Editing a nanobody against DNA topoisomerase 1

The target was the Toprim domain of Streptomyces coelicolor DNA topoisomerase 1: RRLVIVESPAKAKTIKGYLGPGYVVEASVGHIRDLPSGAAEVPEKYTGEVRRLGVDVEHDFQPIYVVNADKKSQVKKLKDLLKESDELFLATDEDREGEAIAWHLQEVLKPKIPVKRMVFHEIT

The starting nanobody, numbered sequentially along its chain, was: QLQLVESGGGLVQAGGSLRLSCTASGSTAIMGWFRQGPGKEREFVAVINYGGSIIYYVDSVKGRFTISRDNAKNTLYLQMNSLKSEDTAVYYCAALVPRSSRGPYWGKGTRVTVSS

Backbone model:
């Protein structure tokens, strides 16, 4: 079984129509991780200035990326689908935003199966 | 991707002042200044969030340096007063971009030399 992840539900519906059996198409629903909006989103192990800033100034300004609260259920769904999959295809757009979504998906999902980028020349 | 260009470095006598600028090629979230003195590792100097409500300085510059930003111009500033020879370094601008894939963007640096 092959899992295909795209940016949006509308794109997932379109692409599902092009792919045959053996493909499961699901949306990330935009960005699943970003810089924290405030200290409440920062993991409890971070305290003080790091927690307030959402960035580790002592380690070359490294960001603390967090899963957006409204995306936690979608992340779980994608992880469950991934467990039943033999290949993962990342079919986000080839622009800066789509590449960032693809990267965050890999960091959160931590796939142990082959991962490939998939390109659809869009029919709008 | 995002480019950061620092300016305002130069030679100044101890006790003097300089104002550094960093212009970003696009919108940024959090920005900061780092510096690297001769034979030293790069160290944190100051950081400011987008709205300017959260500002933090390394202890050695508190009361002497002021970080600020002008979001309409995508520009970060560092006003450096009461300069000391220990402030001699290459000063680097750093920025994080919202909805981005990784870590920070860095400028190429601007040299500050404080003579006695």
């Amino acid at each position: 079984r092959r899992l295909v992840i795209v940016e949006s539900p509308a794109k997932a519906k379109t692409i599902k129509g092009y792919l045959g059996p053996g493909y499961v198409v699901e949306a990330s629903v935009g960005h699943i991780r970003d810089l924290p909006s405030g200290a409440a989103e920062v993991p409890e192990k971070y305290t003080g200035e790091v927690r307030r800033l959402g960035v580790d100034v002592e380690h070359d300004f490294q960001p603390i990326y967090v899963v957006n609260a409204d995306k936690k259920s979608q992340v779980k769904k994608l992880k469950d689908l991934l467990k039943e999959s033999d290949e993962l295809f990342l079919a986000t757009d080839e622009d800066r935003e789509g590449e960032a979504i693809a990267w965050h998906l890999q960091e959160v999902l931590k796939p142990k199966i082959p991962v490939k980028r998939m390109v659809f020349h869009e029919i709008t | 991707q995002l480019q950061l260009v620092e300016s305002g470095g130069g030679l100044v006598q101890a006790g003097g002042s300089l104002r550094l600028s960093c212009t970003a090629s696009g919108s940024t979230a959090i920005m900061g200044w780092f510096r690297q003195g001769p034979g030293k590792e790069r160290e944190f100097v100051a950081v400011i969030n987008y709205g300017g409500s959260i500002i933090y300085y390394v202890d050695s510059v508190k009361g002497r340096f002021t970080i600020s930003r002008d979001n309409a111009k995508n520009t970060l500033y560092l006003q450096m007063n009461s300069l000391k020879s220990e402030d001699t370094a290459v000063y680097y601008c750093a920025a994080l971009v919202p909805r981005s894939s990784r870590g920070p963007y860095w400028g190429k640096g601007t040299r500050v030399t404080v003579s006695s």

All structures and binding outcomes here were computed, not measured.

1. The first variant combined p.Gly32Tyr and p.Tyr56Arg. In the binder's framework, Gly32 had grazed target Phe61, while Tyr56 lay against target Glu49. Owing to these edits, the predicted complex weakened greatly. No reliable pose emerged, so neither edit could be singled out, and the starting design remained the parent sequence.

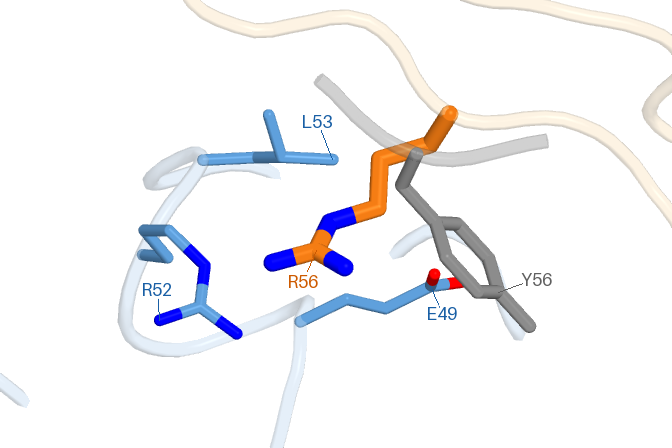
The p.Tyr56Arg edit, with the old side chain gray, the new one orange, and target Glu49, Arg52 and Leu53 blue. The close-ups each come from a single predicted structure, whose polar contacts are dashed; the text goes by what most predictions agree on, which may be fewer bonds.

2. Let's talk about p.Val47Leu and p.Pro104Val. Framework Val47 had touched target Leu53 and Phe61, and Pro104, in the third binding loop (CDR3), met the same phenylalanine. The pair hurt predicted binding and was dropped. The model gave no trustworthy pose, but both replacements were nonpolar, suggesting that shape mattered here.

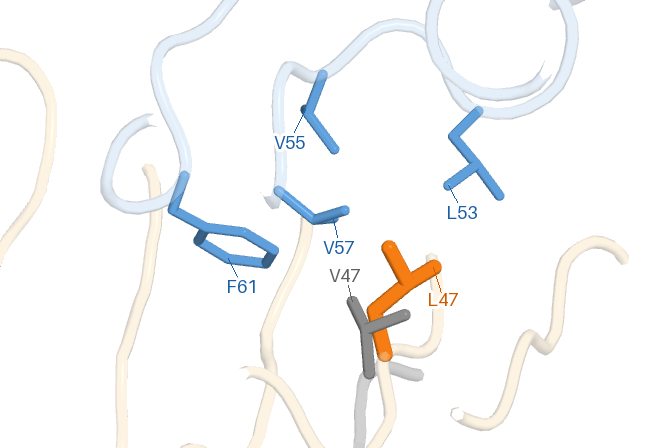
The p.Val47Leu edit beside target Leu53, Val55, Val57 and Phe61.

3. On its own, p.Gly32Ile replaced the glycine at the edge of target Phe61. It probably left the binder holding less tightly, and was discarded without a dependable pose. Both larger residues tried here accompanied losses, so space may have been scarce.

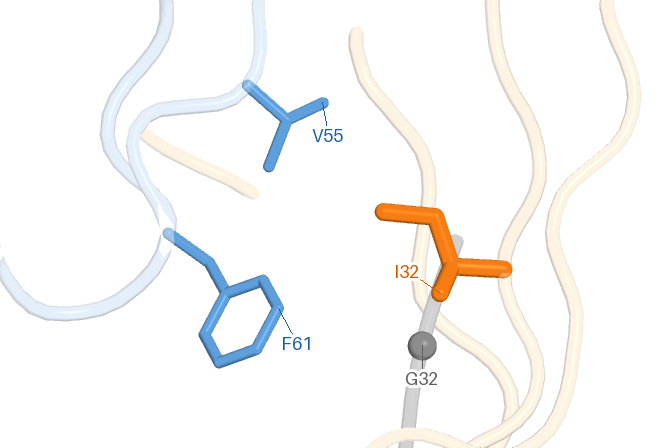
The p.Gly32Ile edit near target Val55 and Phe61.

4. Next came p.Ile54Val, p.Tyr56His and p.Pro104Arg, at positions that had touched target Leu53, Glu49 and Phe61, respectively. Placed in the parent sequence, they left predicted binding about where it was and were not kept. All three contacts survived, which may explain the tolerance. Additions, including a hydrogen bond from Arg104 to the backbone of target Asp60, brought no net benefit.

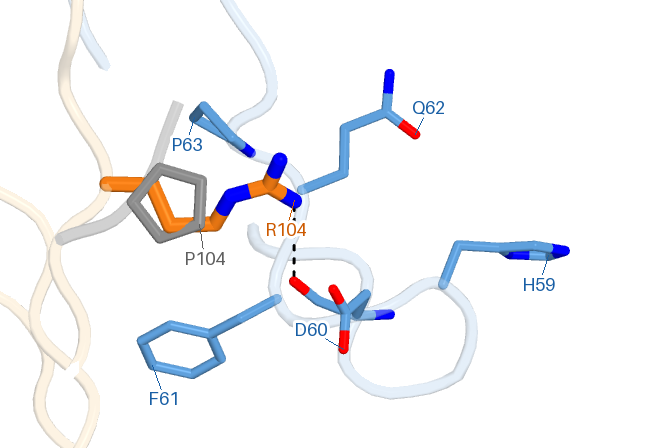
The p.Pro104Arg edit with the target stretch from His59 to Pro63.

5. In CDR3, p.Ser100Gly removed a side chain from a residue that only brushed target Tyr65, Arg96, Ala100 and His104. Its predicted effect on binding was favorable, and it joined the parent sequence. Gly100 made backbone hydrogen bonds to target Tyr65 and His104, and binder Ser101 gained one to that tyrosine. Glycine's flexibility may have let the loop settle into a better shape.

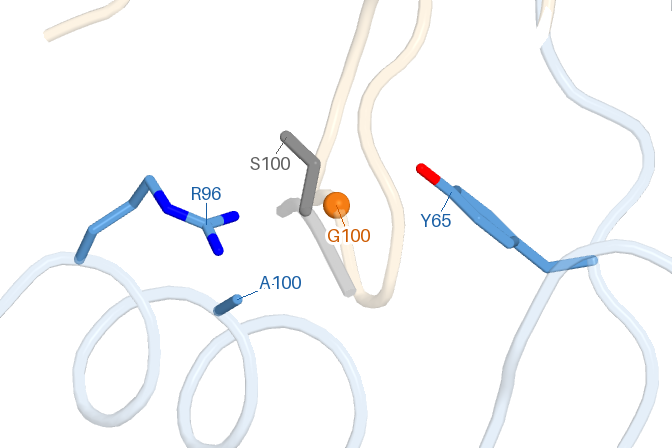
The p.Ser100Gly edit among target Tyr65, Arg96 and Ala100.

6. This variant paired p.Gly52Trp with p.Arg99Gly. Gly52, in CDR2, had no steady partner. Arg99 had touched target His31, formed a salt bridge with Glu97 and made backbone hydrogen bonds to Asp34 and Arg96, whose positive charge lay near its own. Owing to the pair, the modelled complex strengthened, and both edits were kept. Trp52 spread across target Pro36 to Ala39, Val42 and Arg52 to Gly54, hydrogen bonding to the backbone of Pro36 and Ser37. Gly99 kept the bond to target Asp34. The broad ring plausibly outweighed the lost salt bridge, though relief of charge repulsion could also have helped.

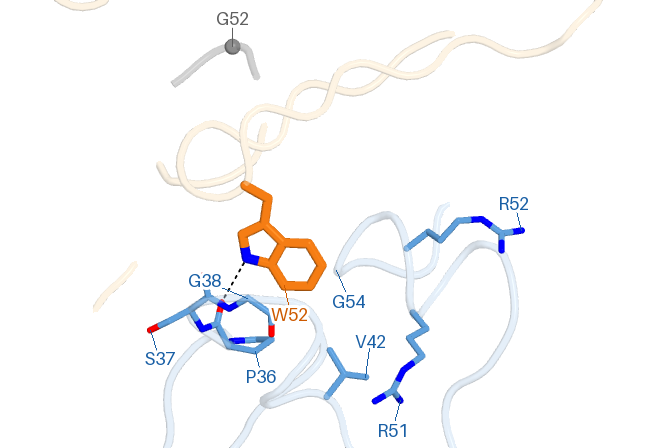
The p.Gly52Trp edit near target Pro36, Ser37, Val42 and Arg52, with the old binder laid onto the new pose.

7. Consider p.Ile30Tyr and p.Gly100Thr. Ile30, in CDR1, had rested on target Val55 and Phe61, while the Gly100 backbone by now bonded to target His31, Asp34 and His104. The edits badly hurt predicted binding and were dropped. With no credible pose, crowding by tyrosine and loop strain from threonine remained guesses.

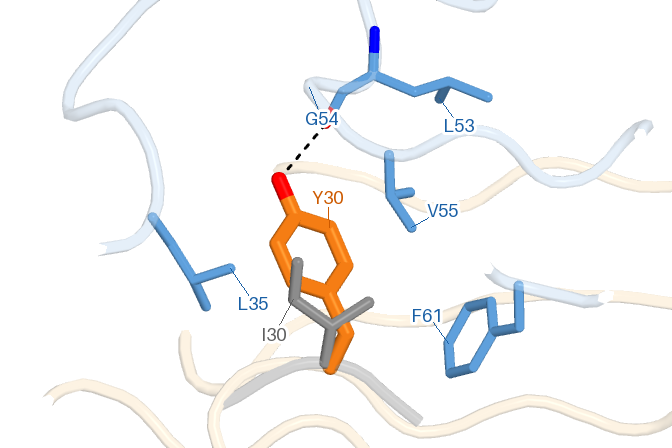
The p.Ile30Tyr edit near target Leu35, Val55 and Phe61, with the old binder overlaid on the new pose.

8. The edit p.Arg102Ile changed a CDR3 residue that leaned on target Trp103 and bonded through its backbone to target Arg96. It probably left the binder holding about as tightly, and was not adopted. Ile102 kept both contacts and added target Ala100 and His104, suggesting that this helical surface did not require a positive charge.

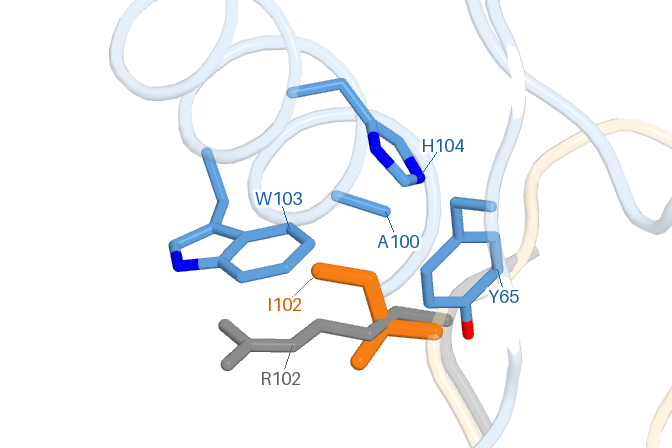
The p.Arg102Ile edit beside target Tyr65, Ala100, Trp103 and His104.

9. With p.Gly100Pro, a rigid ring replaced the glycine that bonded to target His31, Asp34 and His104. Placed in the parent sequence, it shifted predicted binding sharply for the worse and was set aside. Pro100 touched target His31, Glu97 and Ile101 but made none of those hydrogen bonds, and binder Asn49 lost its bond to target Leu53. Proline lacks a backbone NH, which may have been costly in this particular sequence.

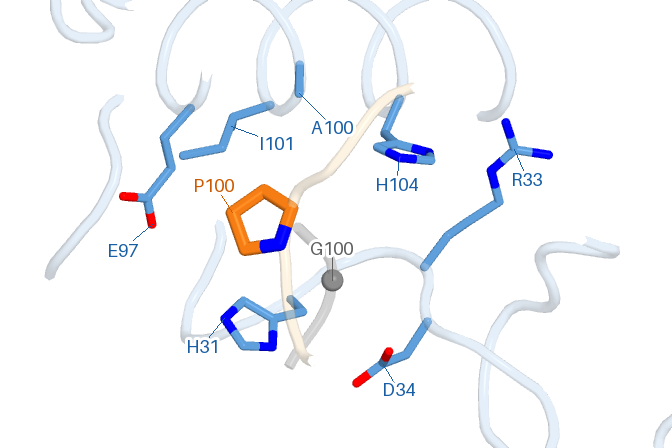
The p.Gly100Pro edit with target His31, Asp34, Glu97, Ile101 and His104.

10. Three CDR3 edits came together: p.Pro98Ser, p.Gly100Pro and p.Arg102Ile. Pro98 had skimmed target Asp34 and Leu35, Gly100 supplied its backbone bonds, and Arg102 met target Arg96 and Trp103. The computed effect was roughly null, so the parent sequence stood. Ser98 stayed peripheral, Pro100 packed as before, Ile102 touched target Ala100 and Trp103, and binder Ser101 gained a backbone bond to target His104. The neighboring edits apparently offset proline's cost.

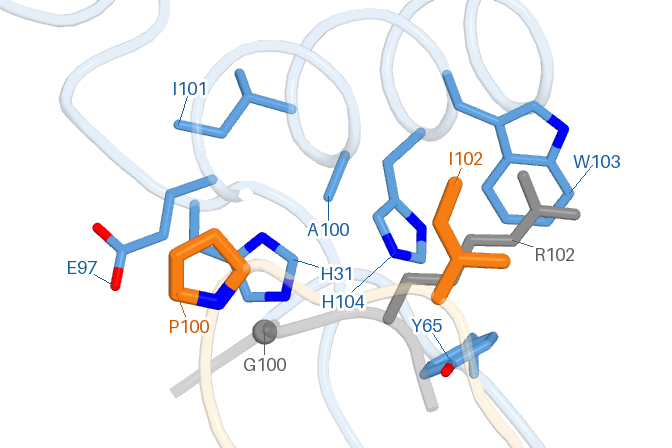
The p.Gly100Pro and p.Arg102Ile edits near target His31, Glu97, Ile101 and Trp103.

11. Another trio joined p.Ile30Val to p.Gly100Pro and p.Arg102Ile, shortening the residue on target Val55 and Phe61 while changing the same two CDR3 contacts. With these edits, the predicted complex stayed about as stable as before, and none was retained. Val30 kept only target Phe61. Binder Ser101 again bonded to target His104, perhaps replacing a link that glycine had supplied.

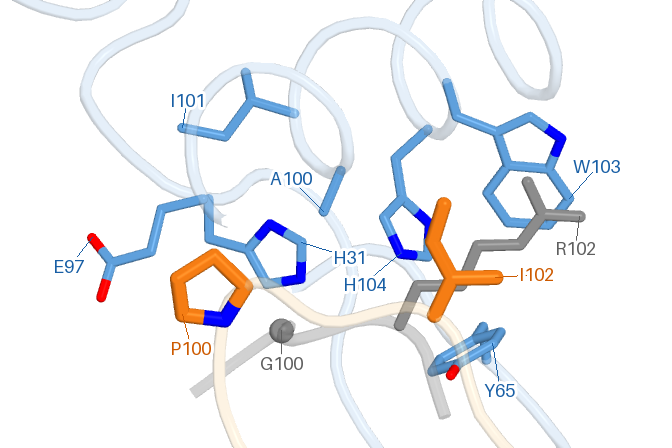
The p.Gly100Pro and p.Arg102Ile edits beside target His31, Ala100, Trp103 and His104.

12. Let's turn to p.Leu96Met. Near the start of CDR3, Leu96 had nestled among target Leu35, Val55, Phe61 and Pro63. The edit severely hurt predicted binding and was rejected. Met96 lost target Val55, while binder Asn49 and Trp52 lost hydrogen bonds to target Leu53 and Pro36, respectively. Leucine's branched tip likely fitted this hydrophobic patch better than a flexible, unbranched chain.

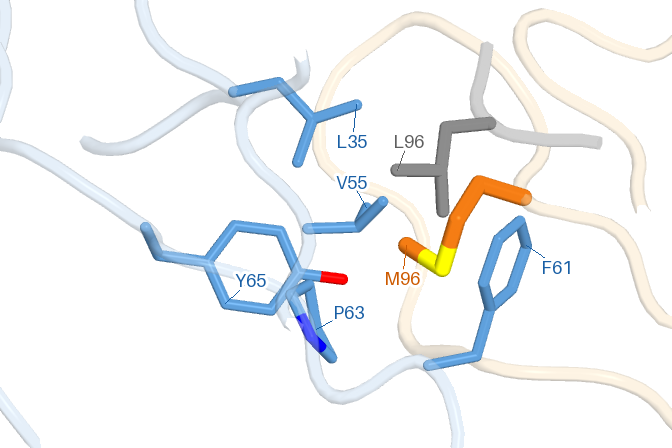
The p.Leu96Met edit among target Leu35, Val55, Phe61, Pro63 and Tyr65.

13. This variant carried p.Ile30Val, p.Ser53Asp and p.Gly100Pro. Ile30 had touched target Val55 and Phe61, Ser53 in CDR2 had no stable contact, and Gly100 bonded to target His31, Asp34 and His104. The trio probably left the binder holding more tightly, and all three entered the parent sequence. Val30 kept target Phe61, Pro100 met target His31, Glu97 and Ile101, and the bond from binder Ser101 to target His104 reappeared. Asp53 found no steady partner, so the contacts did not explain why this combination beat the earlier proline variants.

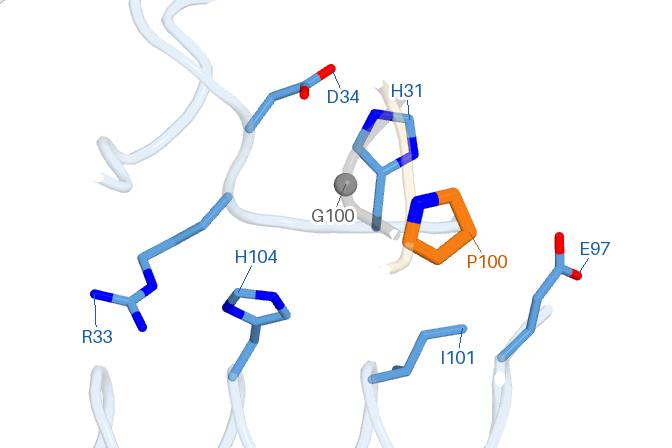
The p.Gly100Pro edit near target His31, Asp34, Glu97, Ile101 and His104.

14. Next were p.Trp52Ile and p.Val97Leu. Trp52 had covered the target surface around Pro36 and Leu53, whereas Val97 in CDR3 scarcely reached target Leu35. Placed in the parent sequence, they shifted modelled binding very unfavorably and were discarded. Ile52 touched only target Ser37, and Leu97 remained marginal. Losing the ring's packing and hydrogen bonds was the likeliest cause.

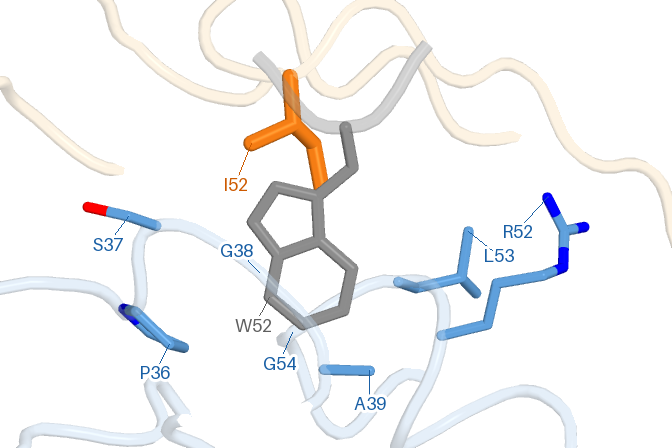
The p.Trp52Ile edit with target Pro36 to Ala39 and Arg52 to Gly54.

15. The edits p.Trp52Gly and p.Gly99Arg restored two starting residues, replacing the broadly packed ring and the glycine bonded to target Asp34. Their predicted effect was strongly unfavorable, and the parent sequence stood. Arg99 regained its salt bridge with target Glu97, but Gly52 made no lasting contact. The charge pair apparently could not make up for the lost surface.

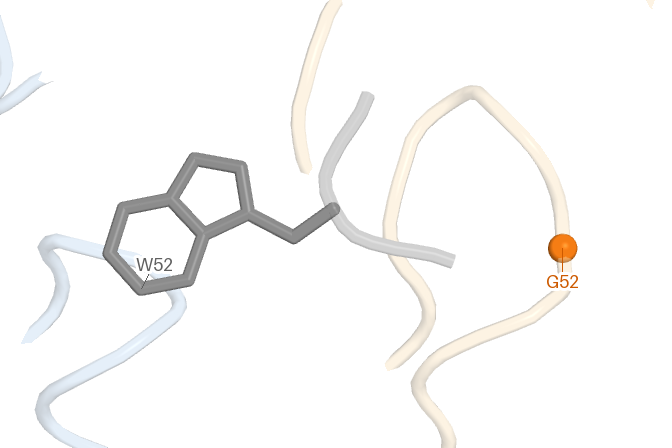
The p.Trp52Gly edit, with the old binder superimposed on the new pose.

16. In CDR3, p.Pro98Thr and p.Pro100Phe replaced one proline that grazed target Asp34 and Leu35 and another that sat against target His31, Glu97 and Ile101. With both edits, the modelled complex held about as well as before, and neither was kept. Thr98 settled against target Asp34, while Phe100 preserved proline's contacts and added target Gly30. Position 100 seemed to have room for a large ring.

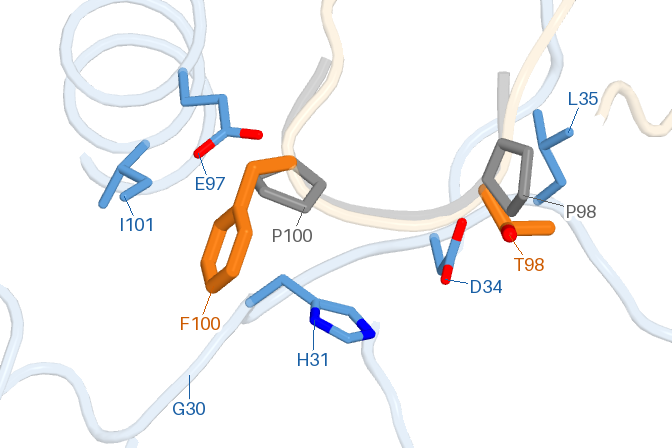
The p.Pro100Phe and p.Pro98Thr edits beside target Gly30, His31, Asp34, Leu35, Glu97 and Ile101.

17. Now take p.Trp52Gly with p.Pro104Gly, which removed the ring covering target Pro36 and its neighbors, along with a proline resting on target Phe61. They greatly hurt predicted binding and were dropped. No convincing pose remained, plausibly because two separate patches lost packing at once.

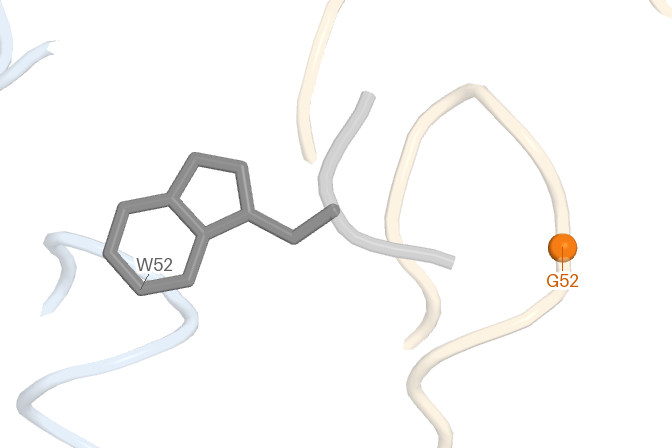
The p.Trp52Gly edit, with the old binder laid over the new pose.

18. The single edit p.Leu96Val shortened the side chain lying among target Leu35, Val55, Phe61 and Pro63. It probably left the binder holding less tightly, so leucine stayed. Like methionine, Val96 missed target Val55 while keeping the other three partners, suggesting that reach mattered as well as branching.

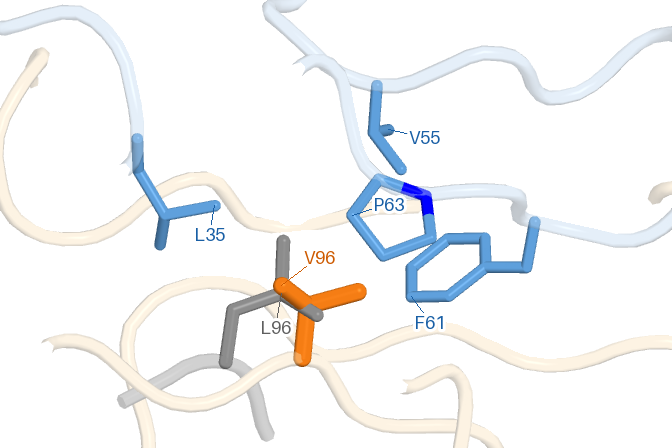
The p.Leu96Val edit among target Leu35, Val55, Phe61 and Pro63.

19. This variant combined p.Trp52Ile, p.Leu96Phe and p.Pro98Tyr. Trp52 had covered its broad patch, Leu96 met its four nonpolar partners, and Pro98 lightly touched target Asp34 and Leu35. Placed in the parent sequence, the edits shifted predicted binding steeply downward and were rejected. Ile52 reached only target Gly38 and Leu53, Phe96 traded target Leu35 for Gln62, and binder Val30 lost target Phe61. Closer packing of Tyr98 against target Asp34 and Leu35 apparently could not compensate.

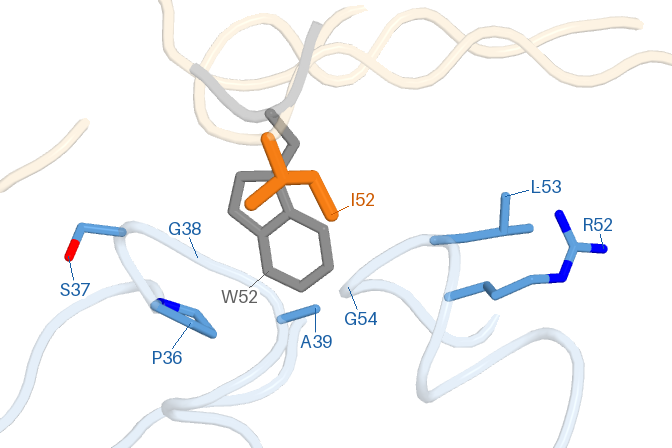
The p.Trp52Ile edit beside target Pro36 to Ala39 and Arg52 to Gly54.

The best design was variant 13, predicted to bind far better than the start and with a confidently modelled interface. It carried p.Ile30Val, p.Gly52Trp, p.Ser53Asp, p.Arg99Gly and p.Ser100Pro, the last by way of glycine.

Its sequence was: QLQLVESGGGLVQAGGSLRLSCTASGSTAVMGWFRQGPGKEREFVAVINYGWDIIYYVDSVKGRFTISRDNAKNTLYLQMNSLKSEDTAVYYCAALVPGPSRGPYWGKGTRVTVSS

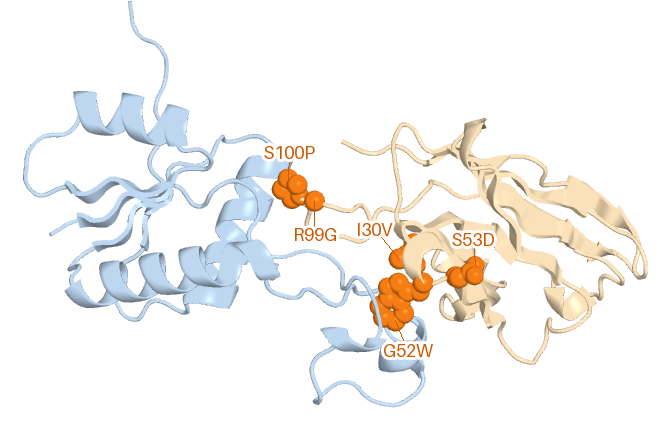
The whole final complex, with the target pale blue, the binder pale orange and side chains that differ from the start as orange spheres.

So what did this target want from a binder? The predictions favored closely fitted nonpolar side chains around target Phe61, which was surrounded by binder Val30, Phe34, Val47, Ala94, Leu96, Pro104 and Trp106. Beside them, binder Arg42 formed a salt bridge with target Asp60. Leucine at binder position 96 had the clearest support, since even methionine and valine fell short.

They also favored tryptophan at binder position 52, which offered a broad surface and a hydrogen bond donor to the target loop at Pro36 and Ser37. It was never edited alone, but every variant that removed it fared far worse. In CDR3, the favored design used backbone hydrogen bonds to target Asp34, Tyr65 and His104. Glycine helped at binder position 100, whereas proline worked there only alongside other edits.

The predictions argued against shrinking binder Trp52, reshaping Leu96 or adding bulk at Gly32. Binder positions 98 and 102 appeared more forgiving, but extra contacts there brought no predicted gain.